# Designing a minibinder against UPF0301 protein EOO01_08335

The target is UPF0301 protein EOO01_08335 from Bacteroidota.

Target sequence: MMEPDNGILLIADPFLKDSNFMRSVVLLARHNEEGSFGFVLNRLLDHTLDELLADLAGFPLPVYQGGPVQMDTVHYLHQFPELLPDSQLITDNIYWGGDFEILKEKIKSGEIDTSRIKFFLGYSGWEQGQLAVELEEKTWITAPCTREIVFETDVEETWKKSLKHLGGKYEMMIHFPIDPQLN

Starting binder, 66 residues: FRAFFESQARYSKEEQEEPIEALREYLIRWYKVYGGYSQKEAEEKAEAYLKEFRREMAEWEKERNQ

In silico complex, binder last:
């Protein structure tokens, strides 16, 4: 498995039953000696962006649950750093953040390709050493991310497609039963 | 089970043994940790699951070869 780094996917092992992370895929936005944080890609919320931000009325963009930490904060991943000052590169034309007021202006003006941006409430965090322990316990499978997984894959397919891209024994995990007593 | 069988159809019988063993190991662990069973009980539960799995695989293979 790959070592954790910015732009690595954490794919939940099929054995994991934690309600926040069962069958989830996390994109690590930052990994360093002080810790890591990232966003769950495949947890769609019932609320849209305009329901959360009054000045974006009329723009019902989907919002995802990035993780349980600070769910009162909106984050975004996108592919257009030329439009948003202060965007931070994660990997391979995937950026985090950037000037939020400019983003809102660009949304209203129609300059944003909404298929190239994804909005999150909250984030997933690991303190120093915590992710290393979870990887040793095989809680997560590591993989490189792709733009397809981040922006072009439905939430119901994200976990399966990530494993399918790895192939071999990982592809077979897609078929392991969540509860073998129920078939 | 059919989705599993279809995903494995391109592999030889020898190549199919490793995914099935991985499934057995997953089941035993599941029964021990979430089911609360002893190792012996977990092995028995996993084998019962795999017995039904193998029965359905044999029926699926017959249907594909007709």
């Amino acid at each position: 498995m790959m070592e954790p780094d910015n732009g690595i996917l954490l794919i939940a092992d099929p054995f994991l039953k934690d309600s926040n992370f069962m069958r989830s895929v996390v994109l690590l936005a930052r990994h360093n000696e002080e810790g890591s944080f990232g966003f769950v890609l495949n947890r769609l919320l019932d609320h849209t962006l305009d329901e959360l931000l009054a000045d974006l009325a009329g723009f019902p963009l989907p919002v995802y649950q990035g993780g349980p930490v600070q769910m009162d904060t909106v984050h975004y991943l996108h592919q257009f750093p030329e439009l948003l000052p202060d965007s931070q590169l994660i990997t391979d034309n995937i950026y985090w953040g950037g000037d939020f007021e400019i983003l809102k202006e660009k949304i209203k003006s129609g300059e944003i390709d909404t298929s190239r941006i994804k909005f999150f409430l909250g984030y997933s965090g690991w303190e120093q050493g915590q992710l290393a322990v979870e990887l040793e316990e095989k809680t997560w499978i590591t993989a490189p991310c792709t733009r397809e997984i981040v922006f072009e894959t439905d939430v119901e397919e994200t976990w399966k497609k990530s494993l399918k891209h790895l192939g071999g024994k990982y592809e077979m995990m897609i078929h392991f039963p969540i509860d073998p007593q129920l078939n | 089970f059919r989705a599993f069988f279809e995903s494995q159809a391109r592999y030889s019988k020898e190549e199919q043994e490793e995914p099935i063993e991985a499934l057995r190991e997953y089941l035993i662990r599941w029964y021990k940790v979430y089911g609360g069973y002893s190792q012996k009980e977990a092995e028995e539960k996993a084998e019962a699951y795999l017995k039904e799995f193998r029965r359905e695989m044999a029926e699926w293979e017959k249907e594909r070869n007709q």

All structures and binding effects described here are computed predictions, not measurements.

## Binder helix 2 and the target's loops

Trial 1 makes R29T+W30Y in helix 2 of the starting binder. R29 rests against target F15, while W30 hydrogen-bonds to the backbone of target I178 and lies across D179, P180 and Q181. The prediction for R29T+W30Y: a far worse binder. The variant cannot be placed reliably on the target, so its contacts are unknown. Tyrosine probably cannot reproduce both the broad face of the indole and the position of its NH donor, though the shorter side chain at 29 may also matter. Neither substitution is kept.

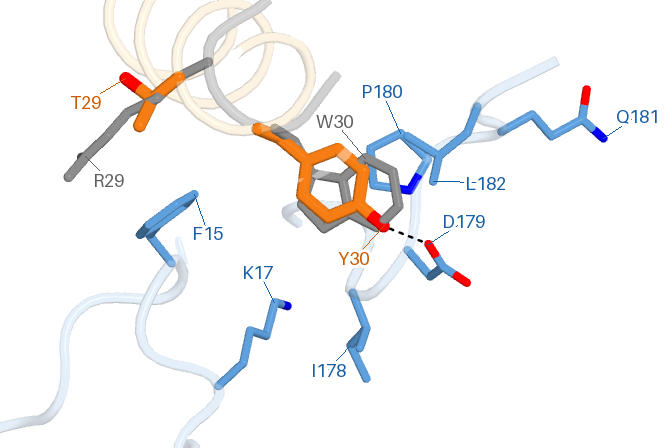
W30Y and R29T beside target F15 and I178 to L182, with old side chains in gray, new ones in orange and target residues in blue. Each close-up shows one of several predicted models, with close polar atoms joined by dashes; the discussion ignores those that don't recur across predictions.

Trial 2 is L27M+Y34D. Binder L27 touches target P180, and binder Y34 lies against target F15 and K17, with a hydrogen bond to the F15 backbone. With L27M+Y34D in place, the target is predicted to be engaged far less well than by the starting design, which is retained. No dependable bound arrangement emerges. Aspartate is short and charged, so it likely leaves F15 uncovered and the backbone out of reach, but its effect cannot be separated from that of L27M.

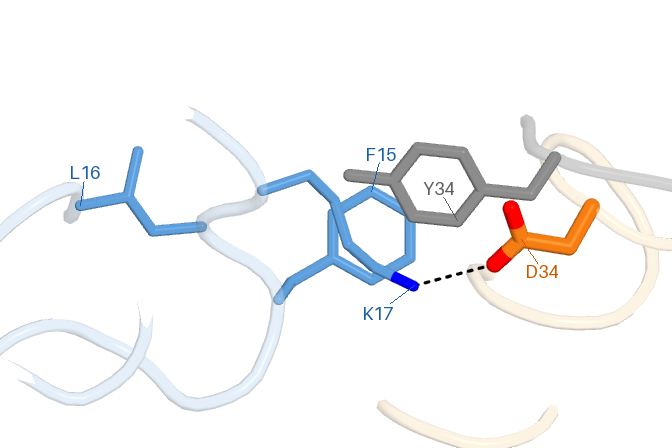
Y34D next to target F15, L16 and K17.

Trial 3 introduces A22R+L27F, where binder A22 only grazes target F176 and binder L27 meets target P180. With both in place, the modelled binder appears to underperform the starting design by a wide margin, and the pair is dropped. How it would sit on the target is unresolved. Both substitutions add bulk, which may crowd the face of helix 2 that approaches the target loop.

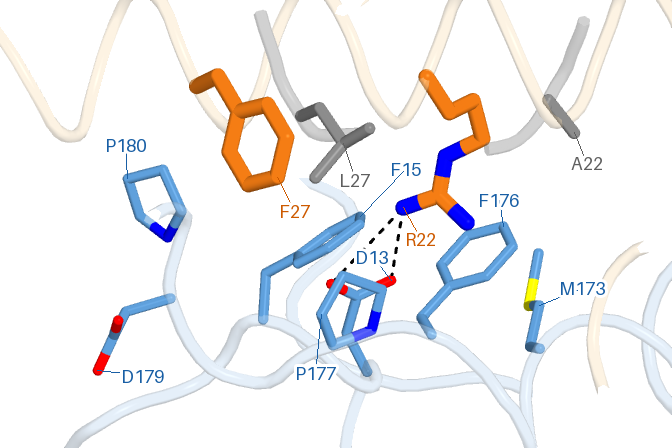
L27F and A22R with target F15, M173, F176, P177 and P180.

## The surface around target H175, F176 and F15

Trial 4 combines A3P+L23Q. A3, in binder helix 1, makes glancing contact with target H175, and L23, in helix 2, sits against target F176. The predicted consequence of A3P+L23Q is that binding worsens sharply, so the starting design stays. There is no trustworthy complex to inspect. Proline may disturb the beginning of helix 1, and glutamine puts a polar amide where leucine offers a nonpolar surface to an aromatic ring. Either could account for the loss.

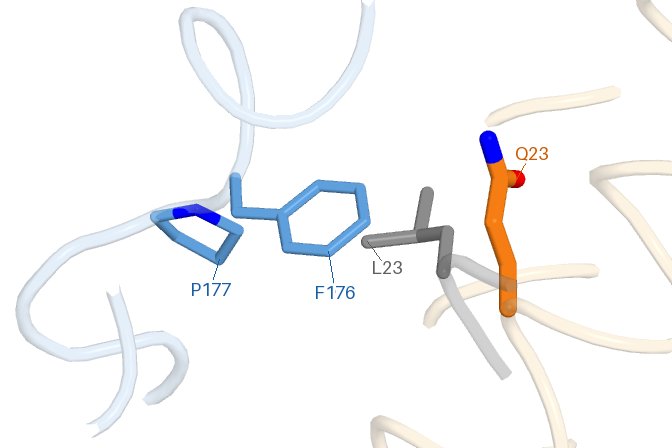
L23Q near target F176 and P177, with the variant laid onto the earlier design's pose.

Trial 5 makes F4M+Y26R. Binder F4 contacts target M172 and H175. Binder Y26 nestles among target P14, F15, F176 and P177 and hydrogen-bonds to the P177 backbone. As long as F4M+Y26R is included, the binder is expected to fall far short of the starting design, and the pair is discarded. Its placement is uncertain. Y26 bridges two target loops, and a flexible, charged arginine is probably a poor match for their rings, although losing the F4 ring may contribute.

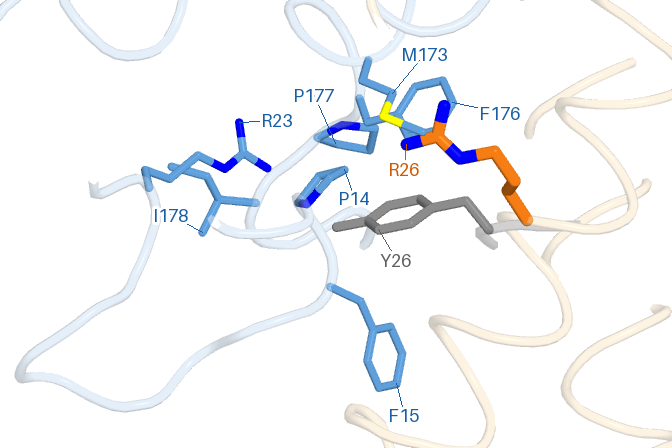
Y26R among target P14, F15, F176 and P177, with the variant superimposed on the earlier design's pose.

Trial 6 changes the binder's N-terminal end with F1N+A3E+S7V. F1 has no persistent target contact, A3 brushes target H175, and S7 hydrogen-bonds to the same histidine. Swap in F1N+A3E+S7V and the design ends up a stronger predicted binder, making it the best design so far.

E3 now lies against target H175 and supplies a hydrogen bond to it, V7 contacts target E171 and M172, and N1 still has no steady partner. Elsewhere, binder F4 reaches target F176, binder Y11 hydrogen-bonds to target E171, and binder E18 meets target K169. A plausible reading is that glutamate takes over the polar role of S7 while valine adds nonpolar cover, though no one substitution can be credited. All three carry forward.

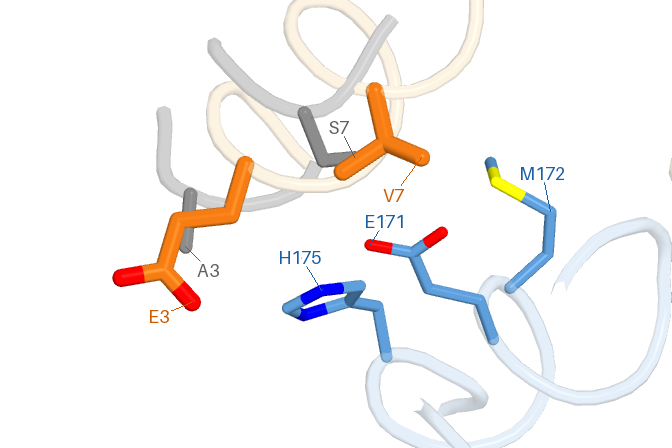
S7V and A3E facing target E171, M172 and H175.

Trial 7 applies L23R+Y34I to that design. Binder L23 leans on target F176, and binder Y34 here touches target F15 and K17 and hydrogen-bonds to the backbone of both. The computed result for L23R+Y34I: a much worse binder than the best design so far, and it is set aside. The new contacts cannot be assigned. Arginine, like glutamine before it, brings polarity to a nonpolar contact at 23. Isoleucine, like aspartate, lacks the ring and far-reaching hydroxyl at 34, suggesting that hydrophobicity alone may not be enough there.

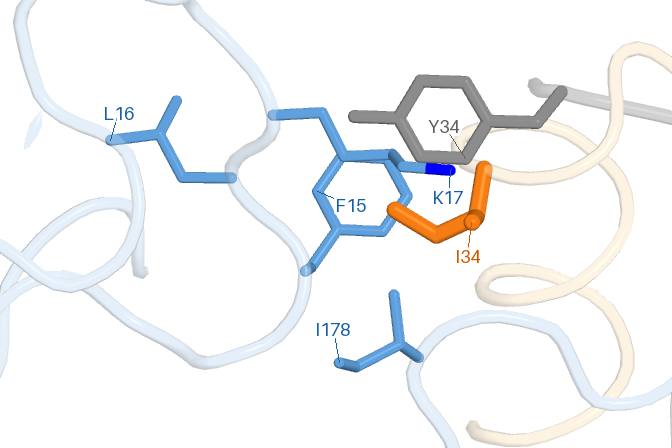
Y34I beside target F15, L16, K17 and I178, with the variant overlaid on the earlier design's pose.

Trial 8 is R10Q+L23A. Binder R10 forms a salt bridge with target E171, and binder L23 covers part of target F176. With R10Q+L23A in place, predicted engagement of the target is far poorer than with the best design so far, so neither is adopted. The variant has no well-defined binding position. Glutamine gives up the charge pair, and alanine is probably too small to reach F176. The variants at 23 are consistent with a need for both size and nonpolar character, although each comes with a second substitution.

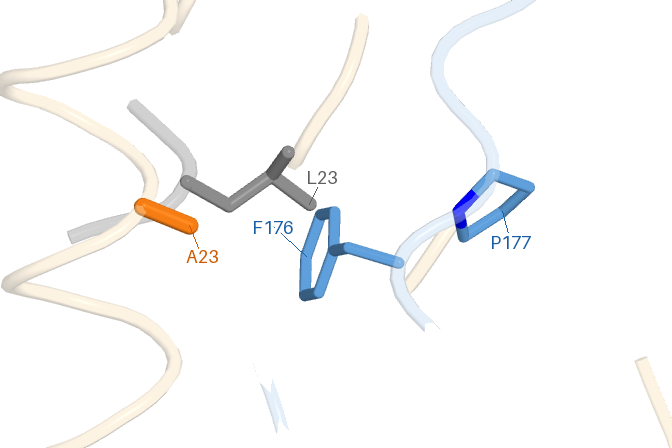
L23A opposite target F176 and P177.

## The patch around target P14, P177 and P180

Trial 9 makes E3M+Y26R+Y49F. Binder E3 hydrogen-bonds to target H175, binder Y26 spans the target loops carrying P14 and P177, and Y49, in binder helix 3, touches target P177 and P180. For E3M+Y26R+Y49F, the modelled consequence is that binding worsens greatly, leaving the best design so far unchanged. The bound geometry is too uncertain to read. Y26R recurs here with different partners, which strengthens the suspicion against it. Losing the E3 hydrogen bond or the Y49 hydroxyl could add to the cost.

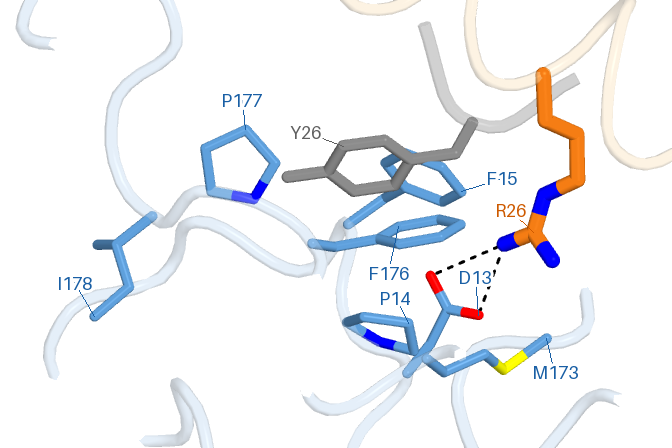
Y26R with target D13, P14, F15, F176 and P177.

Trial 10 introduces Y26M+Y37Q. Binder Y26 again starts out against target P14, F15, F176 and P177, while Y37, in a binder loop, only skims target Q181. As long as Y26M+Y37Q is included, the binder is predicted to trail the best design so far by a long way, and the pair is not kept. No reliable complex results. Since Y37 is peripheral, position 26 is the likelier cause. Methionine is nonpolar, but like arginine it offers neither an aromatic ring nor a hydroxyl for the target backbone.

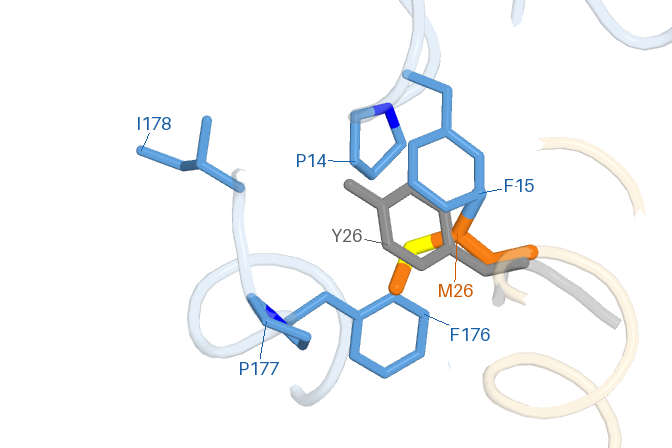
Y26M among target P14, F15, F176, P177 and I178.

Trial 11 alters one face of binder helix 2 with L27K+W30K+V33W. L27 meets target P180, W30 covers target D179 to Q181 and hydrogen-bonds to the I178 backbone, and V33 touches target F15. Swap in these three and the binder ends up far weaker in prediction than the best design so far, which stands. Where the new side chains would land is unclear. The lysines probably remove the nonpolar surface that cups P180, and tryptophan may be too large at 33.

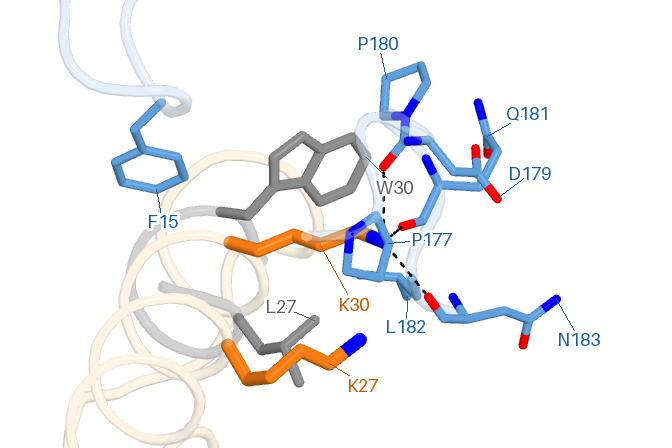
W30K and L27K near target F15, P177 and D179 to N183.

## The rim from target G167 to M172

Trial 12 is Q8Y+F53L. Binder Q8 lies against target M172, and F53, in binder helix 3, has no lasting target contact. The prediction for Q8Y+F53L: a better binder, which becomes the best design so far. Y8 touches the same methionine, and L53 likewise has no steady target partner, so the contacts alone do not explain the gain. Aromatic rings often pair well with methionine, and Y8 may cover it more fully, but an effect of L53 on the binder's own fold is also possible.

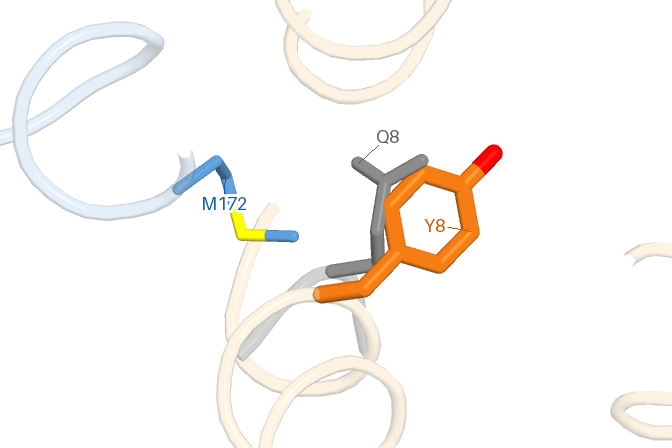
Q8Y beside target M172.

Trial 13 adds P19G+W60F. P19, near the start of binder helix 2, rests on target K169 and M172, while W60, in helix 3, makes no consistent target contact. With P19G+W60F in place, the target is predicted to be engaged far better than by the best design so far, and both substitutions carry forward.

G19 only lightly touches target K169, M172 and F176, and F60 gains no steady contact. Binder Y11 now reaches target G167, while binder E18 loses its packing against target K169. These small shifts do not readily explain so large a gain. Removing the proline ring may let the neighbouring binder loop settle against the target, or F60 may alter how the binder's helices fit together.

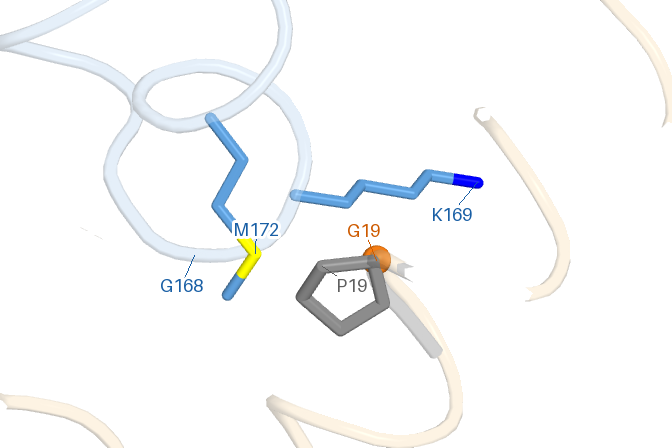
P19G next to target G168, K169 and M172.

Trial 14 makes Y11R+E18A+G19D. Y11, in the binder loop after helix 1, lies over target G167, G168, E171 and M172 and hydrogen-bonds to E171 and the G168 backbone. Binder E18 and G19 both graze target K169, and G19 also skims target M172 and F176. With these substitutions in place, the modelled binder appears to underperform the best design so far, and they are dropped.

R11 keeps contact with target G168 and M172 but makes neither hydrogen bond. A18 has no steady partner, and D19 presses against target M172. Binder F4 and A22 lose their packing with target F176, and binder R29 loses a hydrogen bond to the target E137 backbone. The missing tyrosine probably matters, and a side chain at 19 may also nudge the binder out of position.

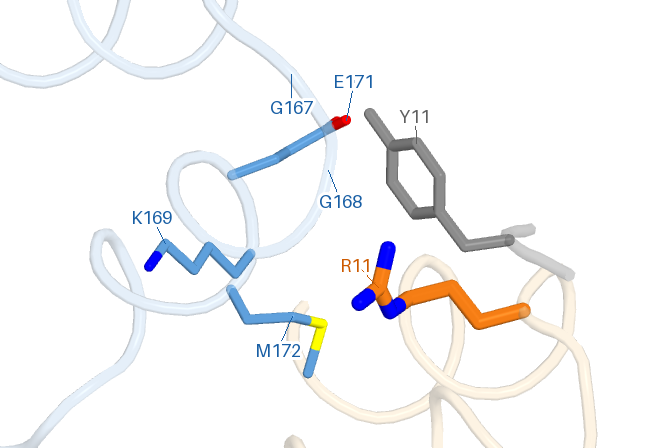
Y11R with target G167, G168, K169, E171 and M172.

Trial 15 is Y11L+E18R+Y49M. Binder Y11 holds the target's glycine loop and E171, binder E18 brushes target K169, and binder Y49 contacts target P177 and P180. The expected consequence of Y11L+E18R+Y49M is that binding worsens relative to the best design so far, so none is retained.

L11 touches only target G168 and M172, and M49 keeps target P180 but loses P177. Binder R18 now lies against target K169 and binder E15 against target G168, apparently without making up the difference. Leucine and arginine at 11 forfeit the same hydrogen bonds, which points to a role for tyrosine's hydroxyl and reach, though neither trial isolates it.

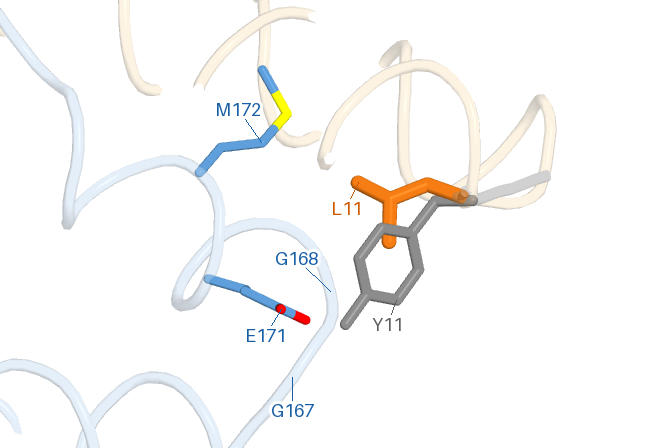
Y11L with target G167, G168, E171 and M172.

## The whole interface

The best design overall comes from trial 13 and carries F1N+A3E+S7V+Q8Y+P19G+F53L+W60F. It is predicted to bind far better than the starting design, and its interface is modelled with confidence.

Final sequence: NREFFEVYARYSKEEQEEGIEALREYLIRWYKVYGGYSQKEAEEKAEAYLKELRREMAEFEKERNQ

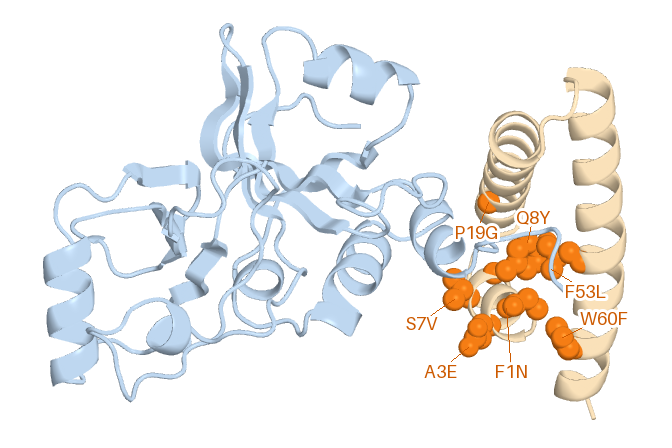
The final complex, with the target in pale blue, the binder in pale orange and the side chains that differ from the start as orange spheres.

## What this target wants from a binder

The predictions favor aromatic side chains that both cover the target's loops and hydrogen-bond to their backbone: binder Y26 to target P177, W30 to I178, Y34 to F15 and Y11 to G168. Around these, they favor medium-sized nonpolar residues, with binder L23 on target F176, L27 on P180 and V33 on F15. Binder Y31 and Y49 add further cover over target P180.

Along the target helix, the favored arrangement surrounds M172 with binder F4, V7 and Y8, flanked by binder E3 at target H175 and a salt bridge from binder R10 to target E171. Glycine at binder position 19 is favored together with F60.

Because every trial changes several residues, these preferences are inferences. With that limit, the predictions argue against replacing the hydrogen-bonding aromatics with charged, aliphatic or smaller side chains, making binder position 23 polar or tiny, and adding bulk or charge at binder positions 22 and 27.